The target is an N-acetyltransferase from Burkholderiaceae, possibly one domain of it: MTGIASTRELFQQEMRTALDVAEQDLRAKYSDPGIALEIVDYRTVPRVVAPWDEILDWEYARRRAAATHRSCFVGISAGSSRNVAALALVKVSRHRVTTSLLFFQKDEQAQIPGRAMAMMDVILGAVAAVFESTTIAIDTPLGHLVSYYKSYGYTTERYLDHRLLLTKPA

The starting design is an 83-residue minibinder: MKYEYKEDLSPEQIIKLYKRRKKLYRKLKKLVKKMKKVKKTNPKEYKKLDKKFSKYNYEFGEIVDVLFDDDDELDKFLKELFK

Computed backbone of the complex, before any changes:
Amino acid sequence: MTGIASTRELFQQEMRTALDVAEQDLRAKYSDPGIALEIVDYRTVPRVVAPWDEILDWEYARRRAAATHRSCFVGISAGSSRNVAALALVKVSRHRVTTSLLFFQKDEQAQIPGRAMAMMDVILGAVAAVFESTTIAIDTPLGHLVSYYKSYGYTTERYLDHRLLLTKPA
Amino acid sequence: MKYEYKEDLSPEQIIKLYKRRKKLYRKLKKLVKKMKKVKKTNPKEYKKLDKKFSKYNYEFGEIVDVLFDDDDELDKFLKELFK
């Protein structure tokens, strides 16, 4: 090894550790050894989401991730399928205080119905634990999903530069 | 880049990063204008421009991450580019 790992590479190494913890927990919780969590390269995101309903601006998400060194895409797959069933953009703040979910969408044809946010909540908890965040945030939730996220404990509303954050203690 | 925070940098290094950031932002603005013009009519040229955009966007993000303590600054820059 002849180089110094970039800030992005170091972040992704720690993220891999968090995802390994979450993967283990999810496999046990749902008795599904096929549950896999992967870091998805931002350049492949268009291919992943191409068959999905165009609900979110994944083109912007991809470009945000390319320039945001403390974020990465997390792909969720389950059962015998090798396809990404849900995709998230996760960020950890510069001083690690906050772990944030920026984008989250599931493939409506995938075999994780009714579980996507429950699984994502486990993932965010594991990320926060590894990075030692004190706060977990849902960044800019769709208005009709606010009550949904609050049901997972993200009950503290914060406004930052006109956008809503729903937070809970890590 | 090796730097995590601007506190690790000399004043001269900080000035160079601000100058480079300004130059990169101008390059990114020009690229976005070109990309918008060809997005619907020339997919090959769009992909070529997008690849060049990604290269500068990566370096721009590294510099912003070093210079700014506030994570929202990068979001503001990127939203302005594509509005």

The site on the target is rich in positive charge. It includes a helix carrying Tyr60, Arg62, Arg63, Arg64 and Ala67, loops bearing His69, Arg70 and Arg94, and strands contributing Lys91 and Arg163. The binder meets it mainly with its second and third helices. Every structure here, and every gain, loss or tie, is a computational estimate rather than a measurement.

## Candidate 1: Asp69 to Ser

Asp69, in the loop between those two binder helices, forms a salt bridge with the target's Arg94. Replace it with Ser and predicted affinity falls sharply. The model cannot place the binder reliably, so there are no new contacts to inspect, but the missing negative charge is a likely cause.

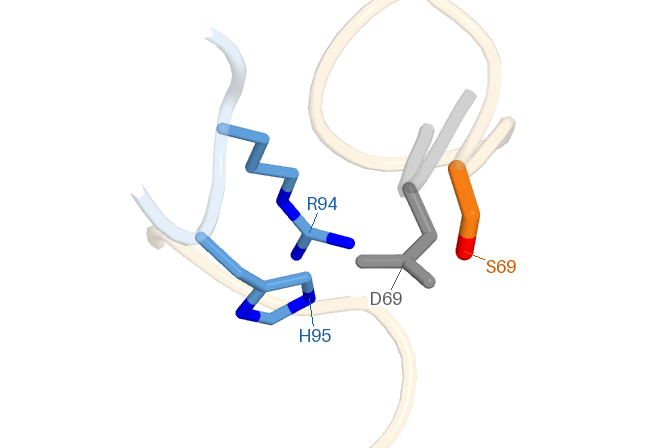
Asp69 to Ser near Arg94 and His95, with the old side chain gray, the new one orange and target residues blue. Dashes in these pictures mark polar contacts in a single prediction; the description keeps to bonds found in a majority of the models.

## Candidate 2: Asn57 to Glu, Leu74 to His

Asn57, in the binder's second helix, hydrogen-bonds to the backbone of target Arg63 and rests against Ala67. Leu74, in the third, covers target Ala67 and Thr68. Together, the mutations are predicted to impair binding severely, and no dependable pose emerges. Both put polar groups beside a small nonpolar residue, though either could be responsible.

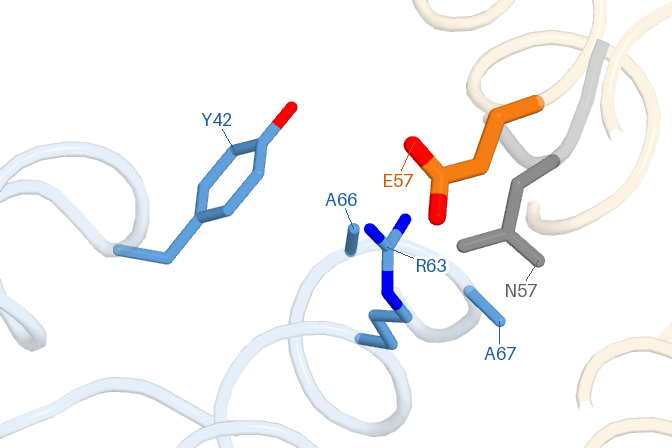
Asn57 to Glu, with target Tyr42, Arg63, Ala66 and Ala67.

## Candidate 3: Ser54 to Trp

Ser54, in the binder's second helix, has no lasting contact with the target. With Trp there, the candidate is inferior by the score. The ring does reach target Tyr42, Arg62, Arg63 and Ala66, but a bulky, largely nonpolar group may be a poor partner for these arginines.

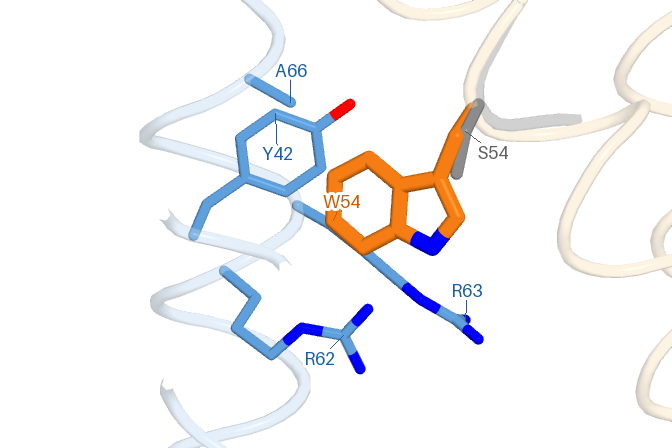
Ser54 to Trp, with target Tyr42, Arg62, Arg63 and Ala66.

## Candidate 4: Ser54 to Asp

The same unengaged binder serine now becomes Asp. Computed binding goes up, making this the best design so far and the base for what follows. Asp54 forms a salt bridge with target Arg62, suggesting that complementary charge matters more here than surface covered. Elsewhere, binder Glu7 pairs with target Arg94, and binder Tyr58 gains a backbone hydrogen bond to target His69.

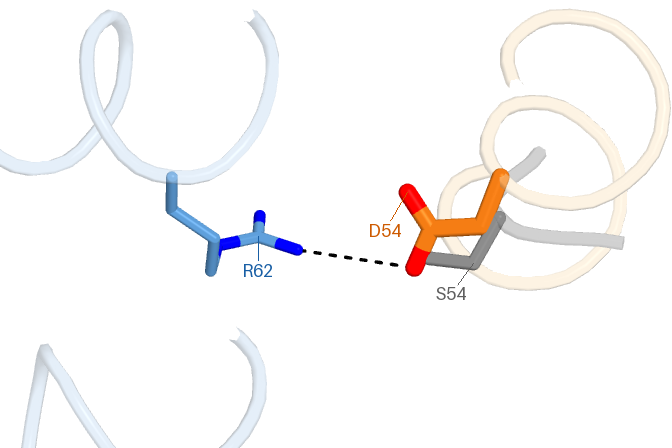
Ser54 to Asp, with target Arg62.

## Candidate 5: Asp72 to Asn

Asp72, in the binder's third helix, forms a salt bridge with target Arg163 but also sits near the like-charged Asp161. Switching to Asn leaves predicted affinity about level, and Asp72 is kept. The amide hydrogen-bonds to both target residues, so relief from repulsion may offset the lost bridge.

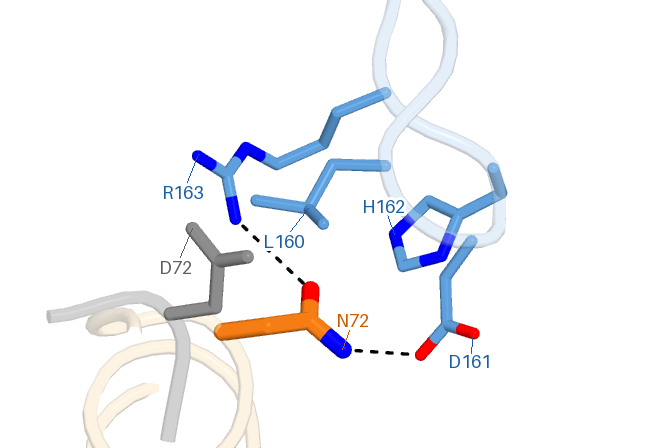
Asp72 to Asn, with target Leu160, Asp161, His162 and Arg163.

## Candidate 6: Leu78 to Asn

The binder's Leu78 lies against target Tyr60 and Arg64 from the third helix. Mutating it to Asn is expected to hurt. Asn keeps both neighbors, but a polar amide probably suits the aromatic ring and the arginine's hydrocarbon stem less well. The bridge from binder Glu7 to target Arg94 also disappears.

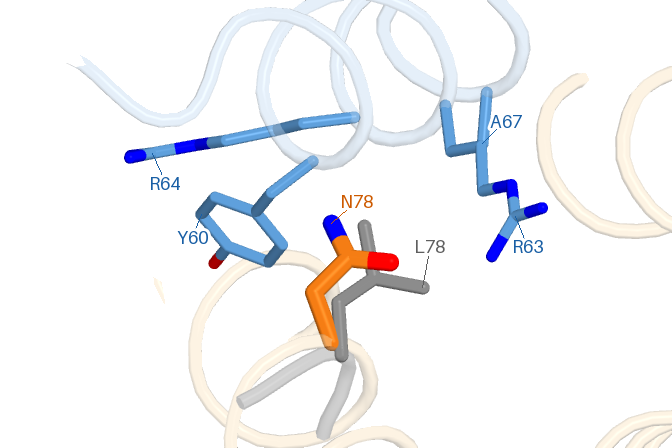
Leu78 to Asn, with target Tyr60, Arg63, Arg64 and Ala67.

## Candidate 7: Gly61 to Tyr, Asp71 to Gln

Gly61, in the binder's second helix, only grazes target Ala67 and His69, while Asp71, in the third, forms a salt bridge with target Lys91. This candidate is far inferior by the score, and its placement is uncertain. Added bulk, lost charge or both could be at fault.

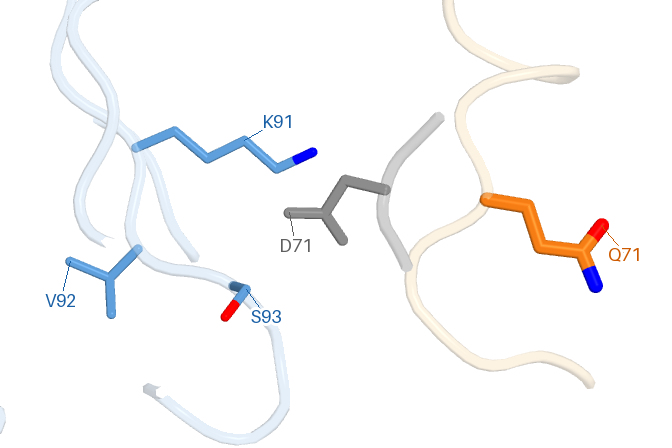
Asp71 to Gln, with target Lys91, Val92 and Ser93.

## Candidate 8: Asp75 to Ile, Leu78 to Trp

In the binder's third helix, Asp75 hydrogen-bonds to target Tyr60 and forms a salt bridge with Arg64, and Leu78 leans on the same residues. With both mutations, computed binding goes down. Trp78 extends to target Arg63 and Ala67, while Ile75 merely brushes Arg64 and Arg163. The wider contact may not repay the lost polar bonds, though the two effects cannot be separated.

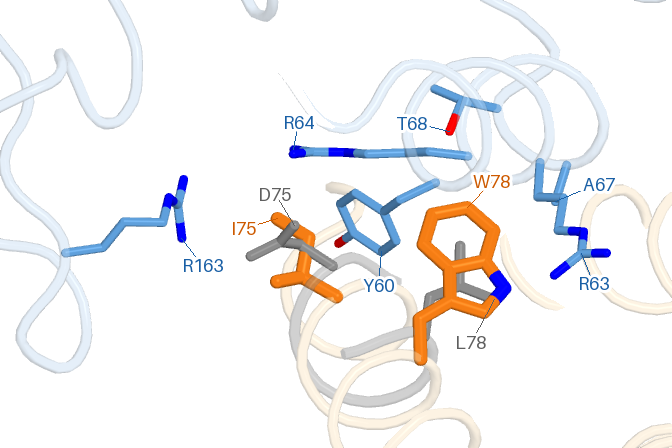
Leu78 to Trp and Asp75 to Ile, with target Tyr60, Arg63, Arg64, Ala67, Thr68 and Arg163.

## Candidate 9: Asp69 to Phe, Glu73 to Asn

In the best design so far, binder Asp69 pairs with target Arg94 and hydrogen-bonds to His95. Glu73, in the third helix, has no steady partner. The combination is predicted to impair binding. Phe69 hardly reaches Arg94, and Asn73 stays unengaged. As with Ser69, losing the salt bridge is a plausible cause, although Asn73 also removes a negative charge.

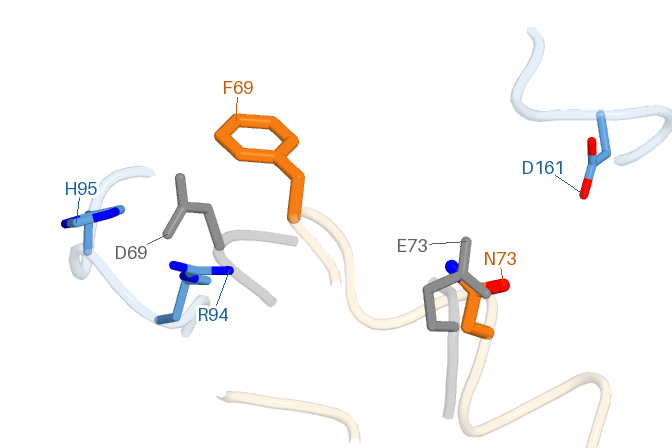
Asp69 to Phe and Glu73 to Asn, with target Arg94, His95 and Asp161.

## Candidate 10: Leu78 to Val

Here the binder's Leu78, nestled against target Tyr60 and Arg64, becomes Val. Predicted affinity falls a long way. Val still meets Tyr60 but no longer reaches Arg64, and its β-branched shape is less comfortable in a helix. Taken with Asn and Trp, this suggests that the position needs leucine's size and shape as well as its nonpolar character.

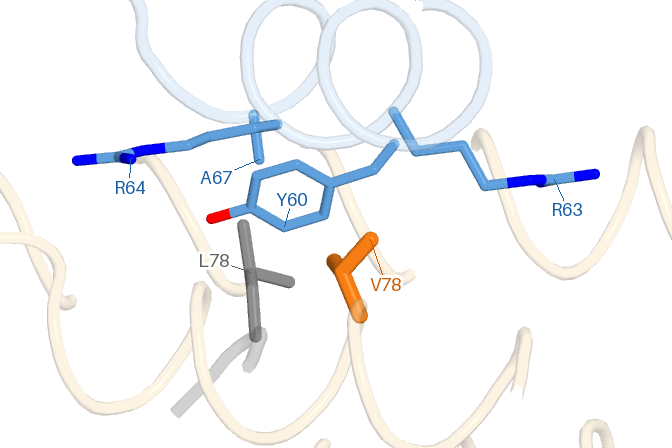
Leu78 to Val, with target Tyr60, Arg63, Arg64 and Ala67.

## Candidate 11: Gly61 to Leu

Binder Gly61, in faint contact with target Ala67 and His69, becomes Leu. The mutation is expected to hurt badly. Leu presses on Ala67 and the pose shifts, with binder Tyr58 losing target His69 and binder Leu74 losing Ala67. There seems to be too little room for this side chain.

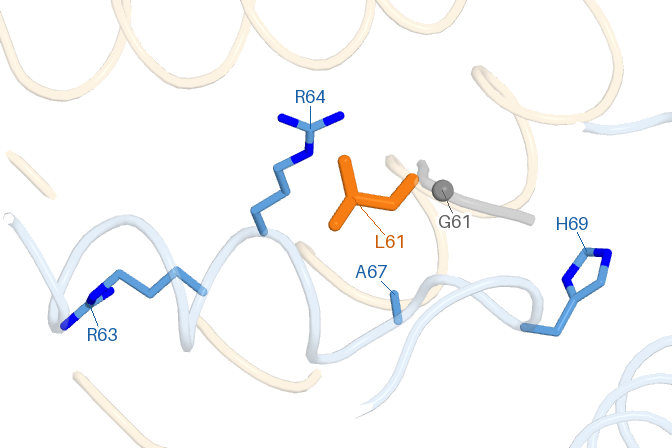
Gly61 to Leu, with target Arg63, Arg64, Ala67 and His69.

## Candidate 12: Gly61 to Tyr

Tyr now replaces the same glycine, opposite target Ala67 and His69, with no accompanying mutation. Computed binding goes down steeply. Tyr touches target Ala67, Thr68 and His69 and hydrogen-bonds to Thr68 and Arg70, but the binder moves, and its Asn57 and Tyr58 lose hydrogen bonds. Glycine probably lets the helix sit close. This mutation alone could account for candidate 7's result.

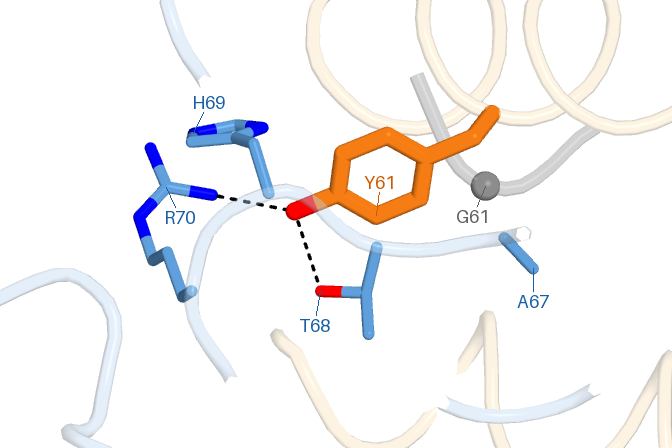
Gly61 to Tyr, with target Ala67, Thr68, His69 and Arg70.

## Candidate 13: Glu4 to Asp, Phe53 to His

Glu4, in a loop near the binder's N-terminus, just skims target Arg94, and Phe53, in the second helix, lies against target Arg63. The result is inferior by the score. Asp4 makes a backbone hydrogen bond to Arg94, while His53 keeps only slight contact with Arg63. Weaker packing on that arginine may be the cost, but neither mutation is tested alone.

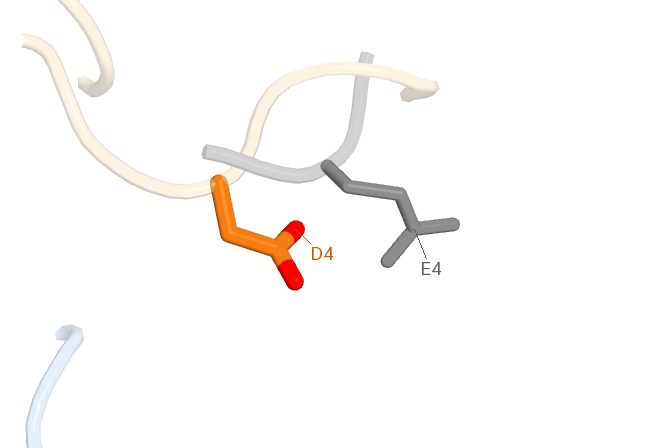
Glu4 to Asp, with no target residue close enough to be drawn.

## Candidate 14: Tyr46 to Lys

Tyr46, in the binder's second helix, hydrogen-bonds to target Glu59 and Arg63. On mutation to Lys, predicted affinity falls. Lys finds no stable partner, even with Glu59 in the area, so the lost hydrogen bonds are a likely explanation.

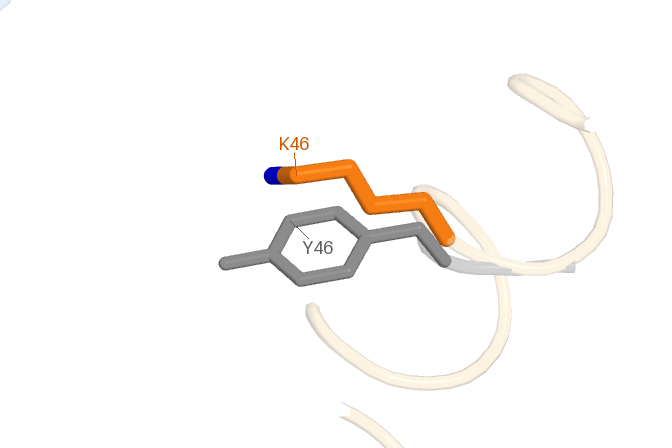
Tyr46 to Lys, with the old binder laid onto the new pose and no target residue close enough to be drawn.

## Candidate 15: Tyr46 to Phe, Leu74 to Gln

These mutations remove the binder hydroxyl that bonds to target Glu59 and Arg63, along with the leucine covering target Ala67 and Thr68. They are predicted to impair binding. Phe46 scarcely contacts Arg63, and Gln74 retains only Ala67. Either loss could matter, and both fit the earlier results at these positions.

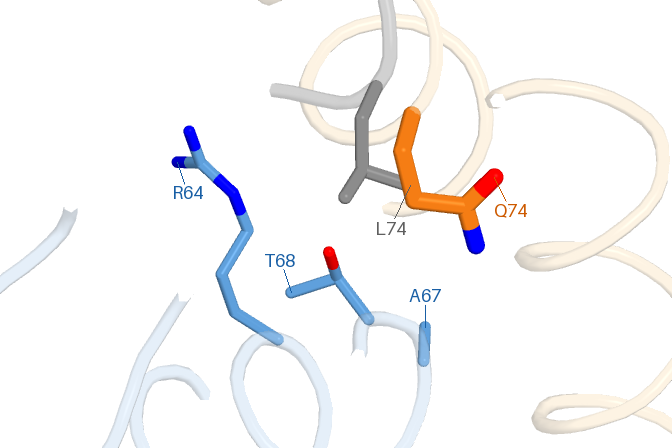
Leu74 to Gln, with target Arg64, Ala67 and Thr68.

## Candidate 16: Glu4 to Lys, Asn57 to Ser

Binder Glu4 has only a glancing contact with target Arg94, and binder Asn57 hydrogen-bonds to the backbone of target Arg63. This pair is superior by the score, and both mutations are kept. Lys4 has no steady contact, and Ser57 lightly touches target Ala66 and Ala67, which does little to explain the gain. A smaller residue at 57 may let the helix settle, since binder Asp54 adds a bridge to target Arg63 and binder Tyr58 reaches Ala67 and Thr68. Neither mutation can be credited alone.

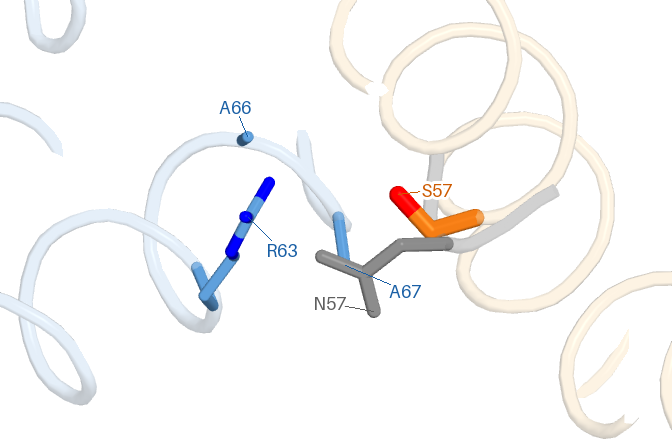
Asn57 to Ser, with target Arg63, Ala66 and Ala67.

## The final design

Candidate 16 is the best overall: MKYKYKEDLSPEQIIKLYKRRKKLYRKLKKLVKKMKKVKKTNPKEYKKLDKKFDKYSYEFGEIVDVLFDDDDELDKFLKELFK

It carries Glu4 to Lys, Ser54 to Asp and Asn57 to Ser. Its predicted binding is far better than that of the starting design, and its interface is modelled with confidence.

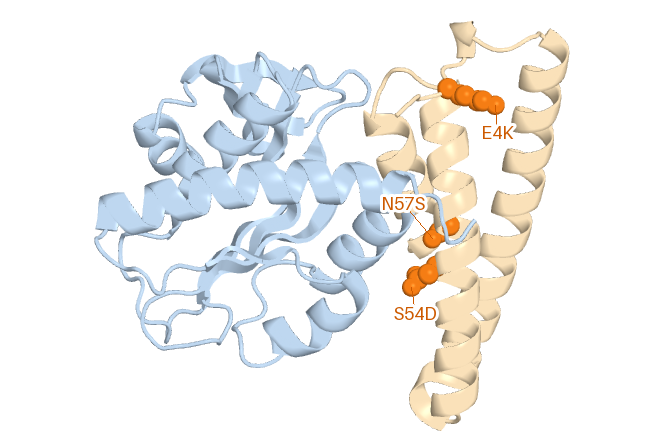
The whole final complex, with the target pale blue, the binder pale orange and side chains that differ from the start as orange spheres.

## What this target wants

The predictions favor acidic binder residues placed against the target's positive charges: Asp54 at Arg62 and Arg63, Asp69 at Arg94, and probably Asp75 at Arg64 and Asp71 at Lys91, although the last two change only alongside other mutations. Asp50 and Asp65 also form salt bridges but are untested. Binder position 72, between opposite target charges, accepts Asp or Asn.

Among the uncharged binder positions, they favor Leu at 78 and a hydrogen-bonding Tyr at 46. Paired mutations give weaker support for Leu74 over target Ala67 and Thr68, Phe53 against target Arg63, and a small residue at 57. Position 61 is best left as Gly.

The changes to avoid are bulk at binder positions 54 and 61, a polar or shorter residue at 78, and removal of the charge at 69. In these models, a large side chain that touches more of the target is no substitute for one that fits the space and matches the charge.